The target is dynein regulation protein LC7 from a Syntrophobacteraceae bacterium, possibly a single domain of it: MDITLSKQQVDGITGILTSYLINPGVDCCLLIDRSGNLLISKGDPLSMDTSALAALTAANFGATEEIARLIGERNFTLLFHKGERENIHFSKVGEHLILITIFGHNVSLGLVRLKVEEAARGIVRLFETSG

The starting design is a 79-residue minibinder: QSLLSQLSPSELAALEKTIKDHPEEFEEFKKAFGPRADGEPATEEFYMYNFFKFLMWEVEEYGENIEDAPEYIRDFYAQ

A model of the two together, with the target as the first chain:
């Protein structure tokens, strides 16, 4: 099912992404749903096609979850690609969302992983308190 | 159940020794991590647990290149 966010949810999520990821130095982050819809984009998209990235990421995330299941894993603990200029990290947010984080060499992967976990908890909490 | 109870006794000892030997690195970590996003208060236990996760993930990322890591990470690994 496609996700629709209220203005309050958008404002809250935007605040979390800005304070936890963008301000500390992440270049761009995208929050998408499992259908590949781009819900929120923050930071500098670096001329990338964010709609295409969202669609491809949703498909890839689903395929990666199935691969994990086939080898006896519940899920992979790190979904990450290292590029020459930019790195990209993928994380589940609750049951229905995926957070894409694009960052350079100025931020360590270890810190990104922690900041993403904390941001995800905050985002999930917003859905719980909006109910 | 406390966050630190999830660590084995040897893991907790390694974490505590790392903090004792490198207190300024732990303080810098707390500043970089910042407050909690879910509105819950950030306790010392919360920061210690996340510092442990950070150390484990940094060791994992360095892998065979661990000798290139900062001293506090190398010291944690050696334990």
């Amino acid at each position: 099912m496609d996700i629709t966010l209220s203005k309050q949810q958008v404002d809250g999520i935007t605040g979390i992404l800005t304070s936890y990821l963008i301000n500390p130095g992440v270049d761009c982050c995208l929050l998408i749903d499992r259908s590949g819809n781009l819900l929120i984009s923050k930071g500098d998209p670096l001329s990338m096609d964010t709609s295409a990235l969202a669609a491809l990421t949703a498909a890839n995330f689903g395929a990666t979850e199935e691969i994990a299941r086939l080898i006896g894993e519940r899920n992979f603990t790190l979904l990450f690609h290292k590029g020459e200029r930019e790195n990209i990290h993928f994380s589940k947010v609750g049951e229905h969302l995926i957070l894409i984080t694009i960052f350079g060499h100025n931020v360590s992967l270890g810190l990104v992983r922690l900041k993403v976990e904390e941001a995800a908890r905050g985002i999930v909490r917003l859905f719980e308190t909006s109910g | 159940q406390s966050l630190l109870s999830q660590l084995s006794p040897s893991e907790l000892a390694a974490l505590e020794k790392t903090i004792k030997d490198h207190p300024e690195e732990f303080e810098e970590f707390k500043k970089a991590f910042g407050p909690r996003a879910d509105g819950e208060p950030a306790t010392e236990e919360f920061y210690m647990y996340n510092f442990f996760k950070f150390l484990m993930w940094e060791v994992e990322e360095y892998g065979e290149n661990i000798e290139d890591a900062p001293e506090y990470i190398r010291d944690f690994y050696a334990q």

The site lies mainly along the target helix from Leu109 to Arg125, with Tyr20 and Lys82 nearby. Target Gly110, Leu111 and Leu114 form a nonpolar patch bordered by the charges of Arg113, Lys115, Glu117 and Glu118. The binder covers the patch with its second and third helices, while the loop between them reaches target Tyr20, Glu118 and Arg125.

All structures here are modelled, and all effects on binding are computed from them rather than measured. Each variant is made from, and compared with, the best design so far, called the incumbent.

## Lys53Gly

Lys53Gly, in the binder's third helix, is predicted to destabilize the complex severely. The lysine rests against target Leu114 and forms a salt bridge with target Glu117. Glycine can do neither and may also loosen the helix, although the variant cannot be placed on the target reliably enough to tell.

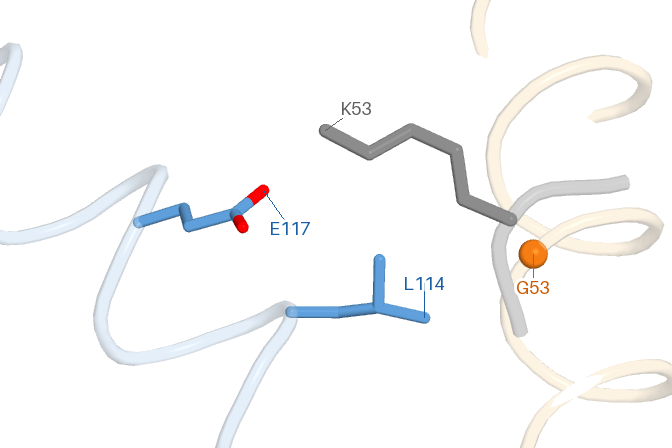
Lys53Gly, with the old side chain in gray, the new residue in orange, and target Leu114 and Glu117 in blue. The close-ups each come from a single predicted structure, whose polar contacts are dashed; the text follows the consensus of the predictions, so the two can differ.

## Lys53Arg

With Lys53Arg, predicted binding is improved, and this variant becomes the incumbent. Arginine keeps the contacts with target Leu114 and Glu117, and its broad guanidinium group may pair better with the carboxylate. The gain comes even though binder Phe54 leaves Leu114 and binder Glu60 loses its salt bridge to target Arg113.

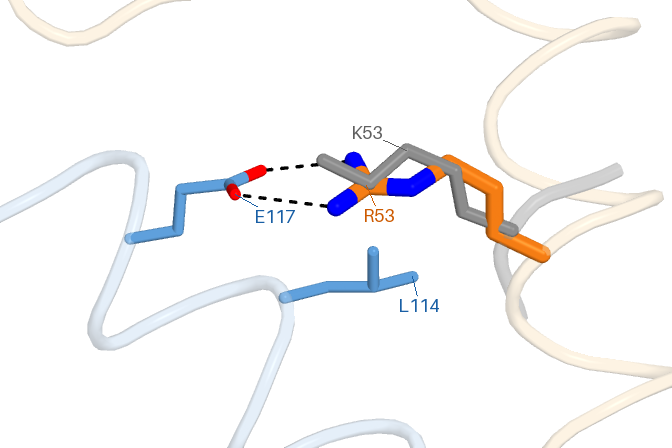
Lys53Arg beside target Leu114 and Glu117.

## Glu58Asp

Glu58Asp, in the third helix, comes out behind in the prediction. In the incumbent, the glutamate hydrogen-bonds to target Ser108 and the backbone of target Gly110, whereas aspartate only grazes Gly110. The lost bonds need not be the cause: aspartate also suits helices less well and may hold its charge in an awkward place.

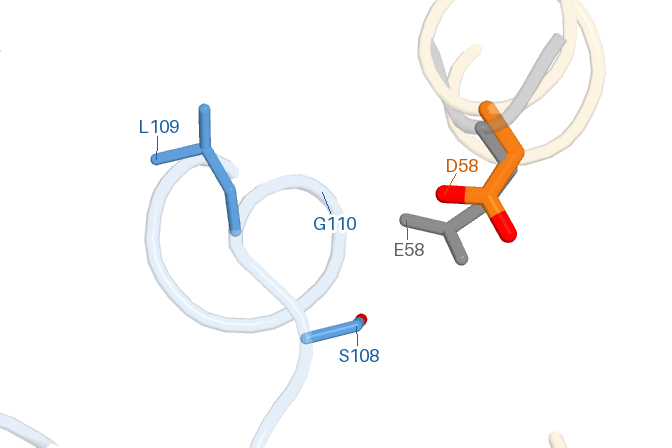
Glu58Asp near target Ser108, Leu109 and Gly110.

## Phe33Trp

In the second helix, Phe33Trp is expected to hurt badly. The phenylalanine ring lies against target Leu114, and its backbone hydrogen-bonds to target Lys115. No dependable bound arrangement emerges with tryptophan, so crowding by the larger ring is only a plausible explanation.

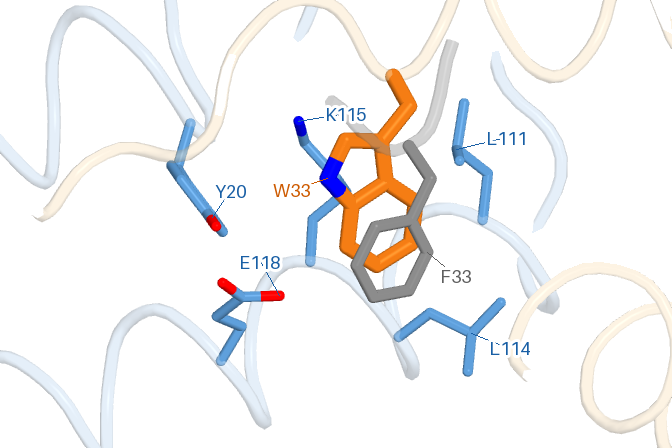
Phe33Trp among target Tyr20, Leu111, Leu114, Lys115 and Glu118.

## Trp57Gln

Predicted binding is greatly reduced by Trp57Gln, in the third helix. Tryptophan spans target Gly110, Arg113 and Leu114, while glutamine no longer covers Gly110. Binder Asn50 also loses contact with Leu114, though binder Glu60 regains its bridge to Arg113. A broad, flat ring probably fills the space that glycine leaves on the target helix.

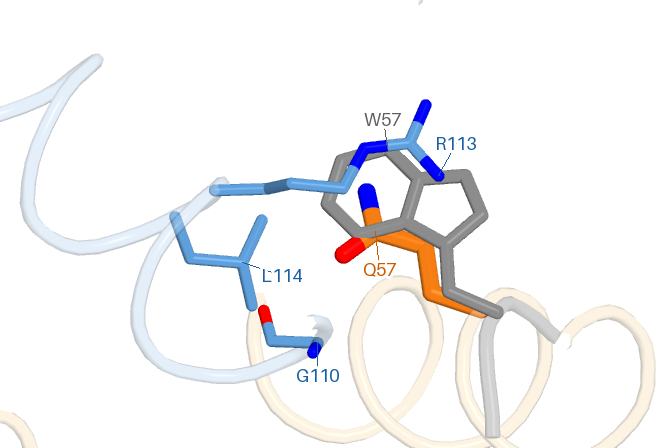
Trp57Gln facing target Gly110, Arg113 and Leu114.

## Arg53Phe

Arg53Phe falls far behind in the prediction. Phenylalanine gives up the salt bridge to target Glu117 and scarcely reaches target Leu114, and a restored bridge from binder Glu60 to target Arg113 does not compensate. Together with the glycine and arginine results, this suggests that the position needs a long, positively charged side chain.

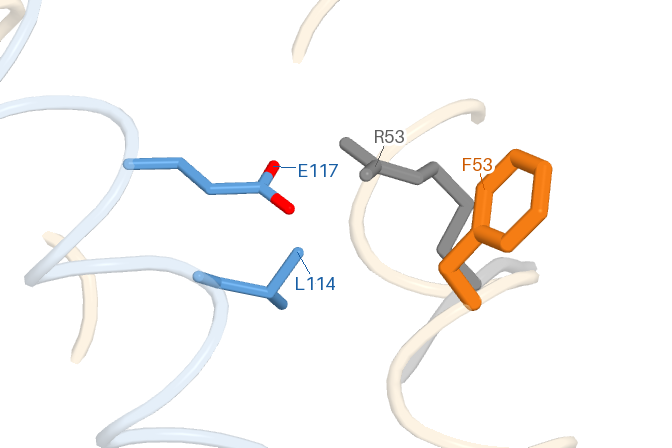
Arg53Phe with target Leu114 and Glu117.

## Phe33Leu

Phe33Leu is predicted to stabilize the complex and joins Arg53 in the incumbent. Leucine preserves the packing against target Leu114 and the backbone bond to target Lys115, while binder Arg53 slips off Leu114. No new contact explains the gain; the smaller side chain may simply fit more easily.

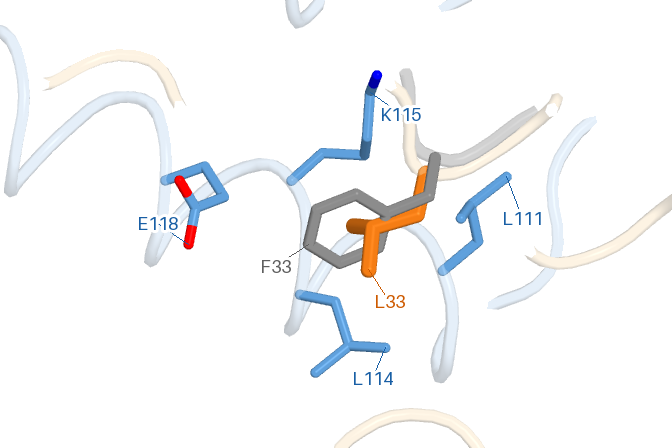
Phe33Leu beside target Leu111, Leu114, Lys115 and Glu118.

## Leu33Val

Leu33Val leaves predicted binding essentially unchanged, so leucine stays. Valine retains the backbone bond to target Lys115 but no longer lies against target Leu114. That particular side-chain contact therefore seems dispensable when a compact nonpolar residue occupies the position.

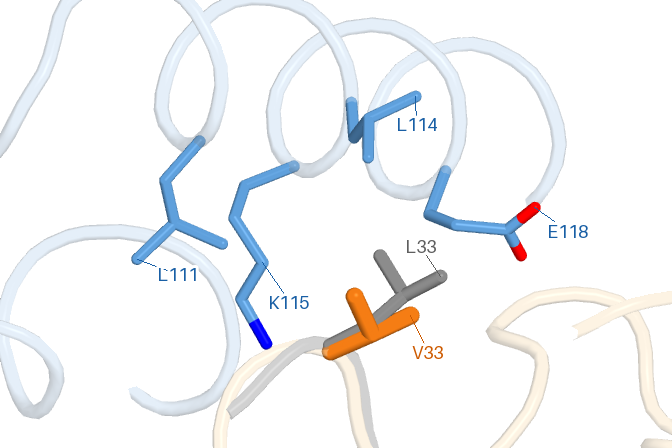
Leu33Val near target Leu111, Leu114, Lys115 and Glu118.

## Asn50Gln

Asn50Gln, in the third helix, comes out about level in the prediction and is not kept. Both amides rest on target Leu114, so the extra methylene appears to add little. A salt bridge that the incumbent makes between binder Arg36 and target Glu118 disappears without evident net cost.

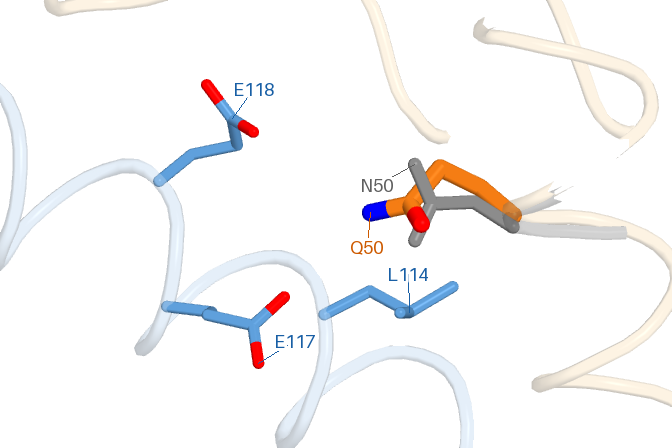
Asn50Gln with target Leu114, Glu117 and Glu118.

## Leu33Gly

Leu33Gly is expected to hurt. The packing against target Leu114 and the bond to target Lys115 give way to glancing contact with target Tyr20 and Lys115, and binder Ala32 leaves target Leu111. Binder Phe54 gains contact with Leu114 and binder Glu58 bonds to target Ser108, but glycine's flexibility may unsettle the second helix enough to outweigh this.

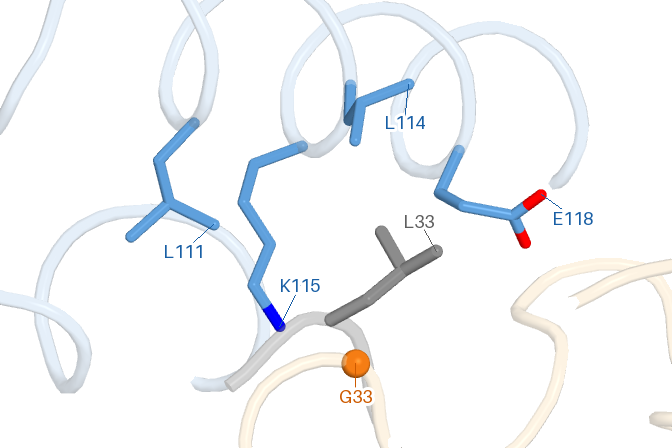
Leu33Gly among target Leu111, Leu114, Lys115 and Glu118.

## Phe29Val

Predicted binding is reduced with Phe29Val, a turn earlier in the second helix. Phenylalanine reaches target Leu114, whereas valine makes no lasting contact with the target. Although binder Phe54 picks up contact with Leu114, the reach of the original ring appears to matter.

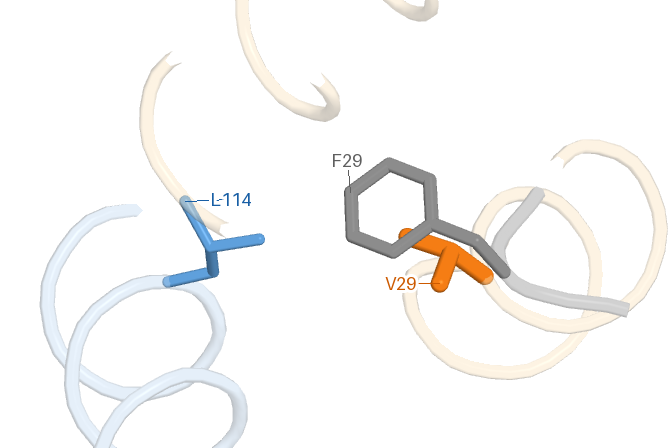
Phe29Val opposite target Leu114.

## Glu58Ala

Glu58Ala is expected neither to help nor to hurt appreciably, and the incumbent stands. Alanine loses the hydrogen bond to the backbone of target Gly110, and binder Glu61 parts from target Lys82. These polar contacts may contribute little, or alanine's preference for helices may offset their loss. The earlier penalty thus looks specific to aspartate, though it arose in a different incumbent.

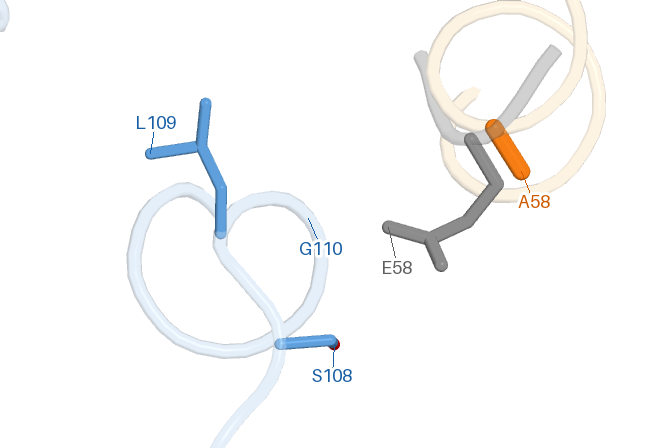
Glu58Ala beside target Ser108, Leu109 and Gly110.

## Arg36Leu

In the binder's loop, Arg36Leu is predicted to destabilize the complex. Leucine keeps the backbone bond to target Tyr20 and removes a like charge near target Arg121, but trades the salt bridge with target Glu118 for simple packing. Binder Asp38 leaves Arg121 and exchanges its backbone bond to target Arg125 for a salt bridge. Since Asn50Gln tolerates losing the Glu118 bridge, this wider shift in the loop may be responsible.

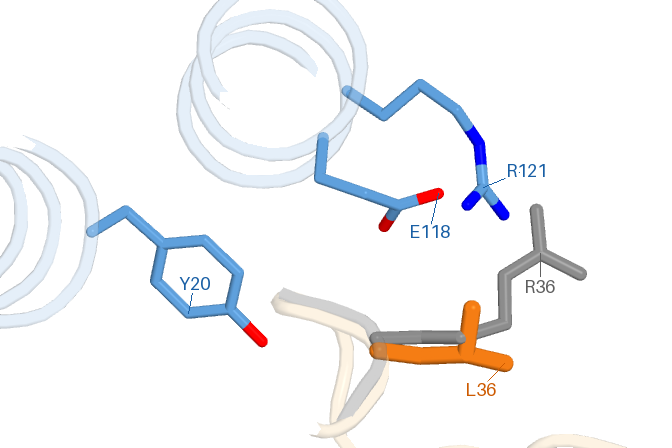
Arg36Leu with target Tyr20, Glu118 and Arg121.

## Ala37Trp

The neighboring replacement, Ala37Trp, comes out behind in the prediction. Alanine nestles against target Tyr20 and Glu118 and bonds to both through its backbone. Tryptophan keeps those bonds and extends to target Ile16 and Gly122, but stops packing against Glu118, while binder Asp38 leaves target Arg121. The added bulk may disturb how the loop sits.

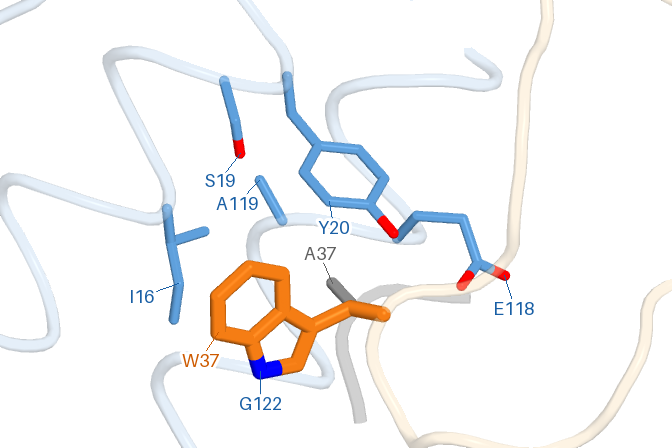
Ala37Trp among target Ile16, Tyr20, Glu118 and Gly122.

## Leu33Pro

Leu33Pro sharply reduces predicted binding. The backbone bond to target Lys115 survives, but the residue's contact with target Leu114 goes. Binder Ala32 and Ala37 lose their packing against target Leu111 and Glu118, respectively, and binder Arg36 its bond to target Tyr20. Proline probably distorts the helix and adjoining loop, outweighing new contacts from binder Phe54 to Leu114 and binder Glu58 to target Ser108.

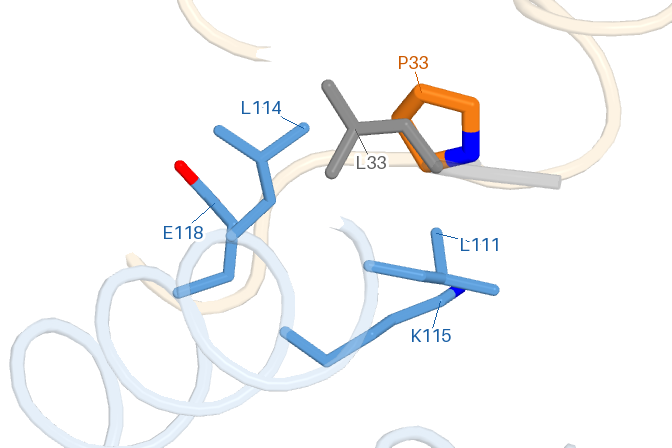
Leu33Pro facing target Leu111, Leu114, Lys115 and Glu118.

## Glu61Asn

With Glu61Asn, in the third helix, predicted binding is about the same, and glutamate is retained. Its salt bridge to target Lys82 gives way to packing against target Leu109, and binder Arg36 loses its bridge to target Glu118. Either the new contact compensates or these charge pairs are worth little.

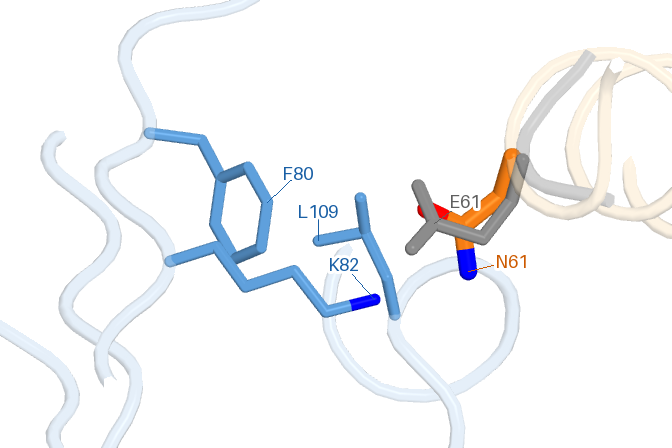
Glu61Asn near target Phe80, Lys82 and Leu109.

## Phe54Met

Phe54Met, also in the third helix, is expected to hurt. Phenylalanine covers target Gly110 and Leu111, while methionine holds only Gly110. A rigid aromatic face probably matches this shallow surface better than a flexible chain does.

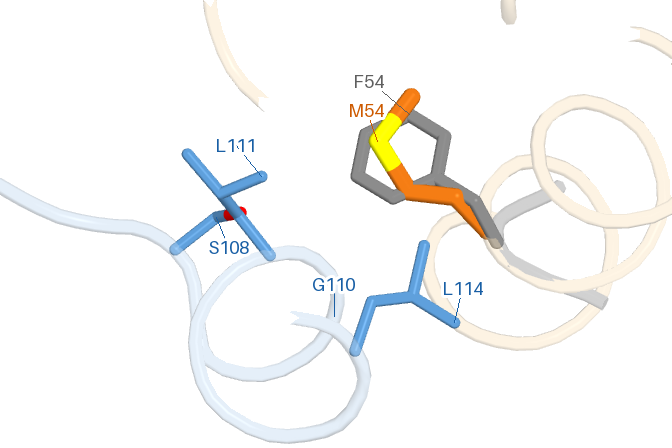
Phe54Met beside target Ser108, Gly110, Leu111 and Leu114.

## The final design

The best design is Phe33Leu + Lys53Arg, which comes out far ahead of the start in the prediction and has a confidently modelled interface: QSLLSQLSPSELAALEKTIKDHPEEFEEFKKALGPRADGEPATEEFYMYNFFRFLMWEVEEYGENIEDAPEYIRDFYAQ

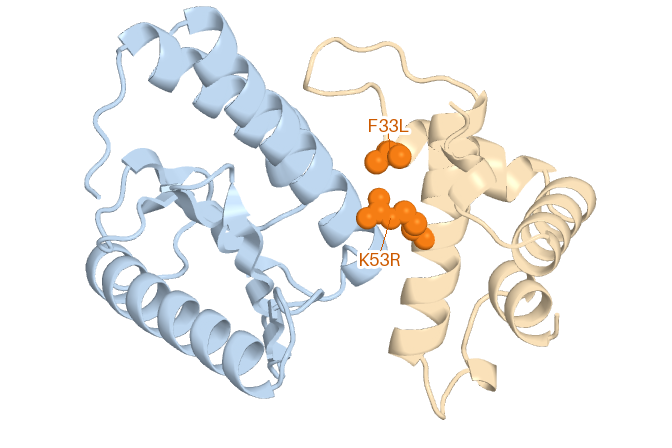
The final complex, with the target in pale blue, the binder in pale orange, and binder Leu33 and Arg53 as orange spheres.

The predictions favor a binder that covers target Gly110, Leu111 and Leu114 with aromatic rings at positions 29, 54 and 57, and meets target Glu117 with a long cation at position 53, preferably arginine. Binder position 33 is best served by a compact aliphatic residue, leucine or valine. In the loop, which holds target Tyr20, Glu118 and Arg125 largely through backbone hydrogen bonds, the predictions favor keeping Arg36 and the small Ala37.

Binder positions 50, 58 and 61 are more forgiving, accepting glutamine, alanine and asparagine, respectively. The replacements to avoid, by the same predictions, are glycine or phenylalanine at 53, tryptophan, glycine or proline at 33, aspartate at 58, leucine at 36, tryptophan at 37, and the non-aromatic substitutes tried over the target's nonpolar patch.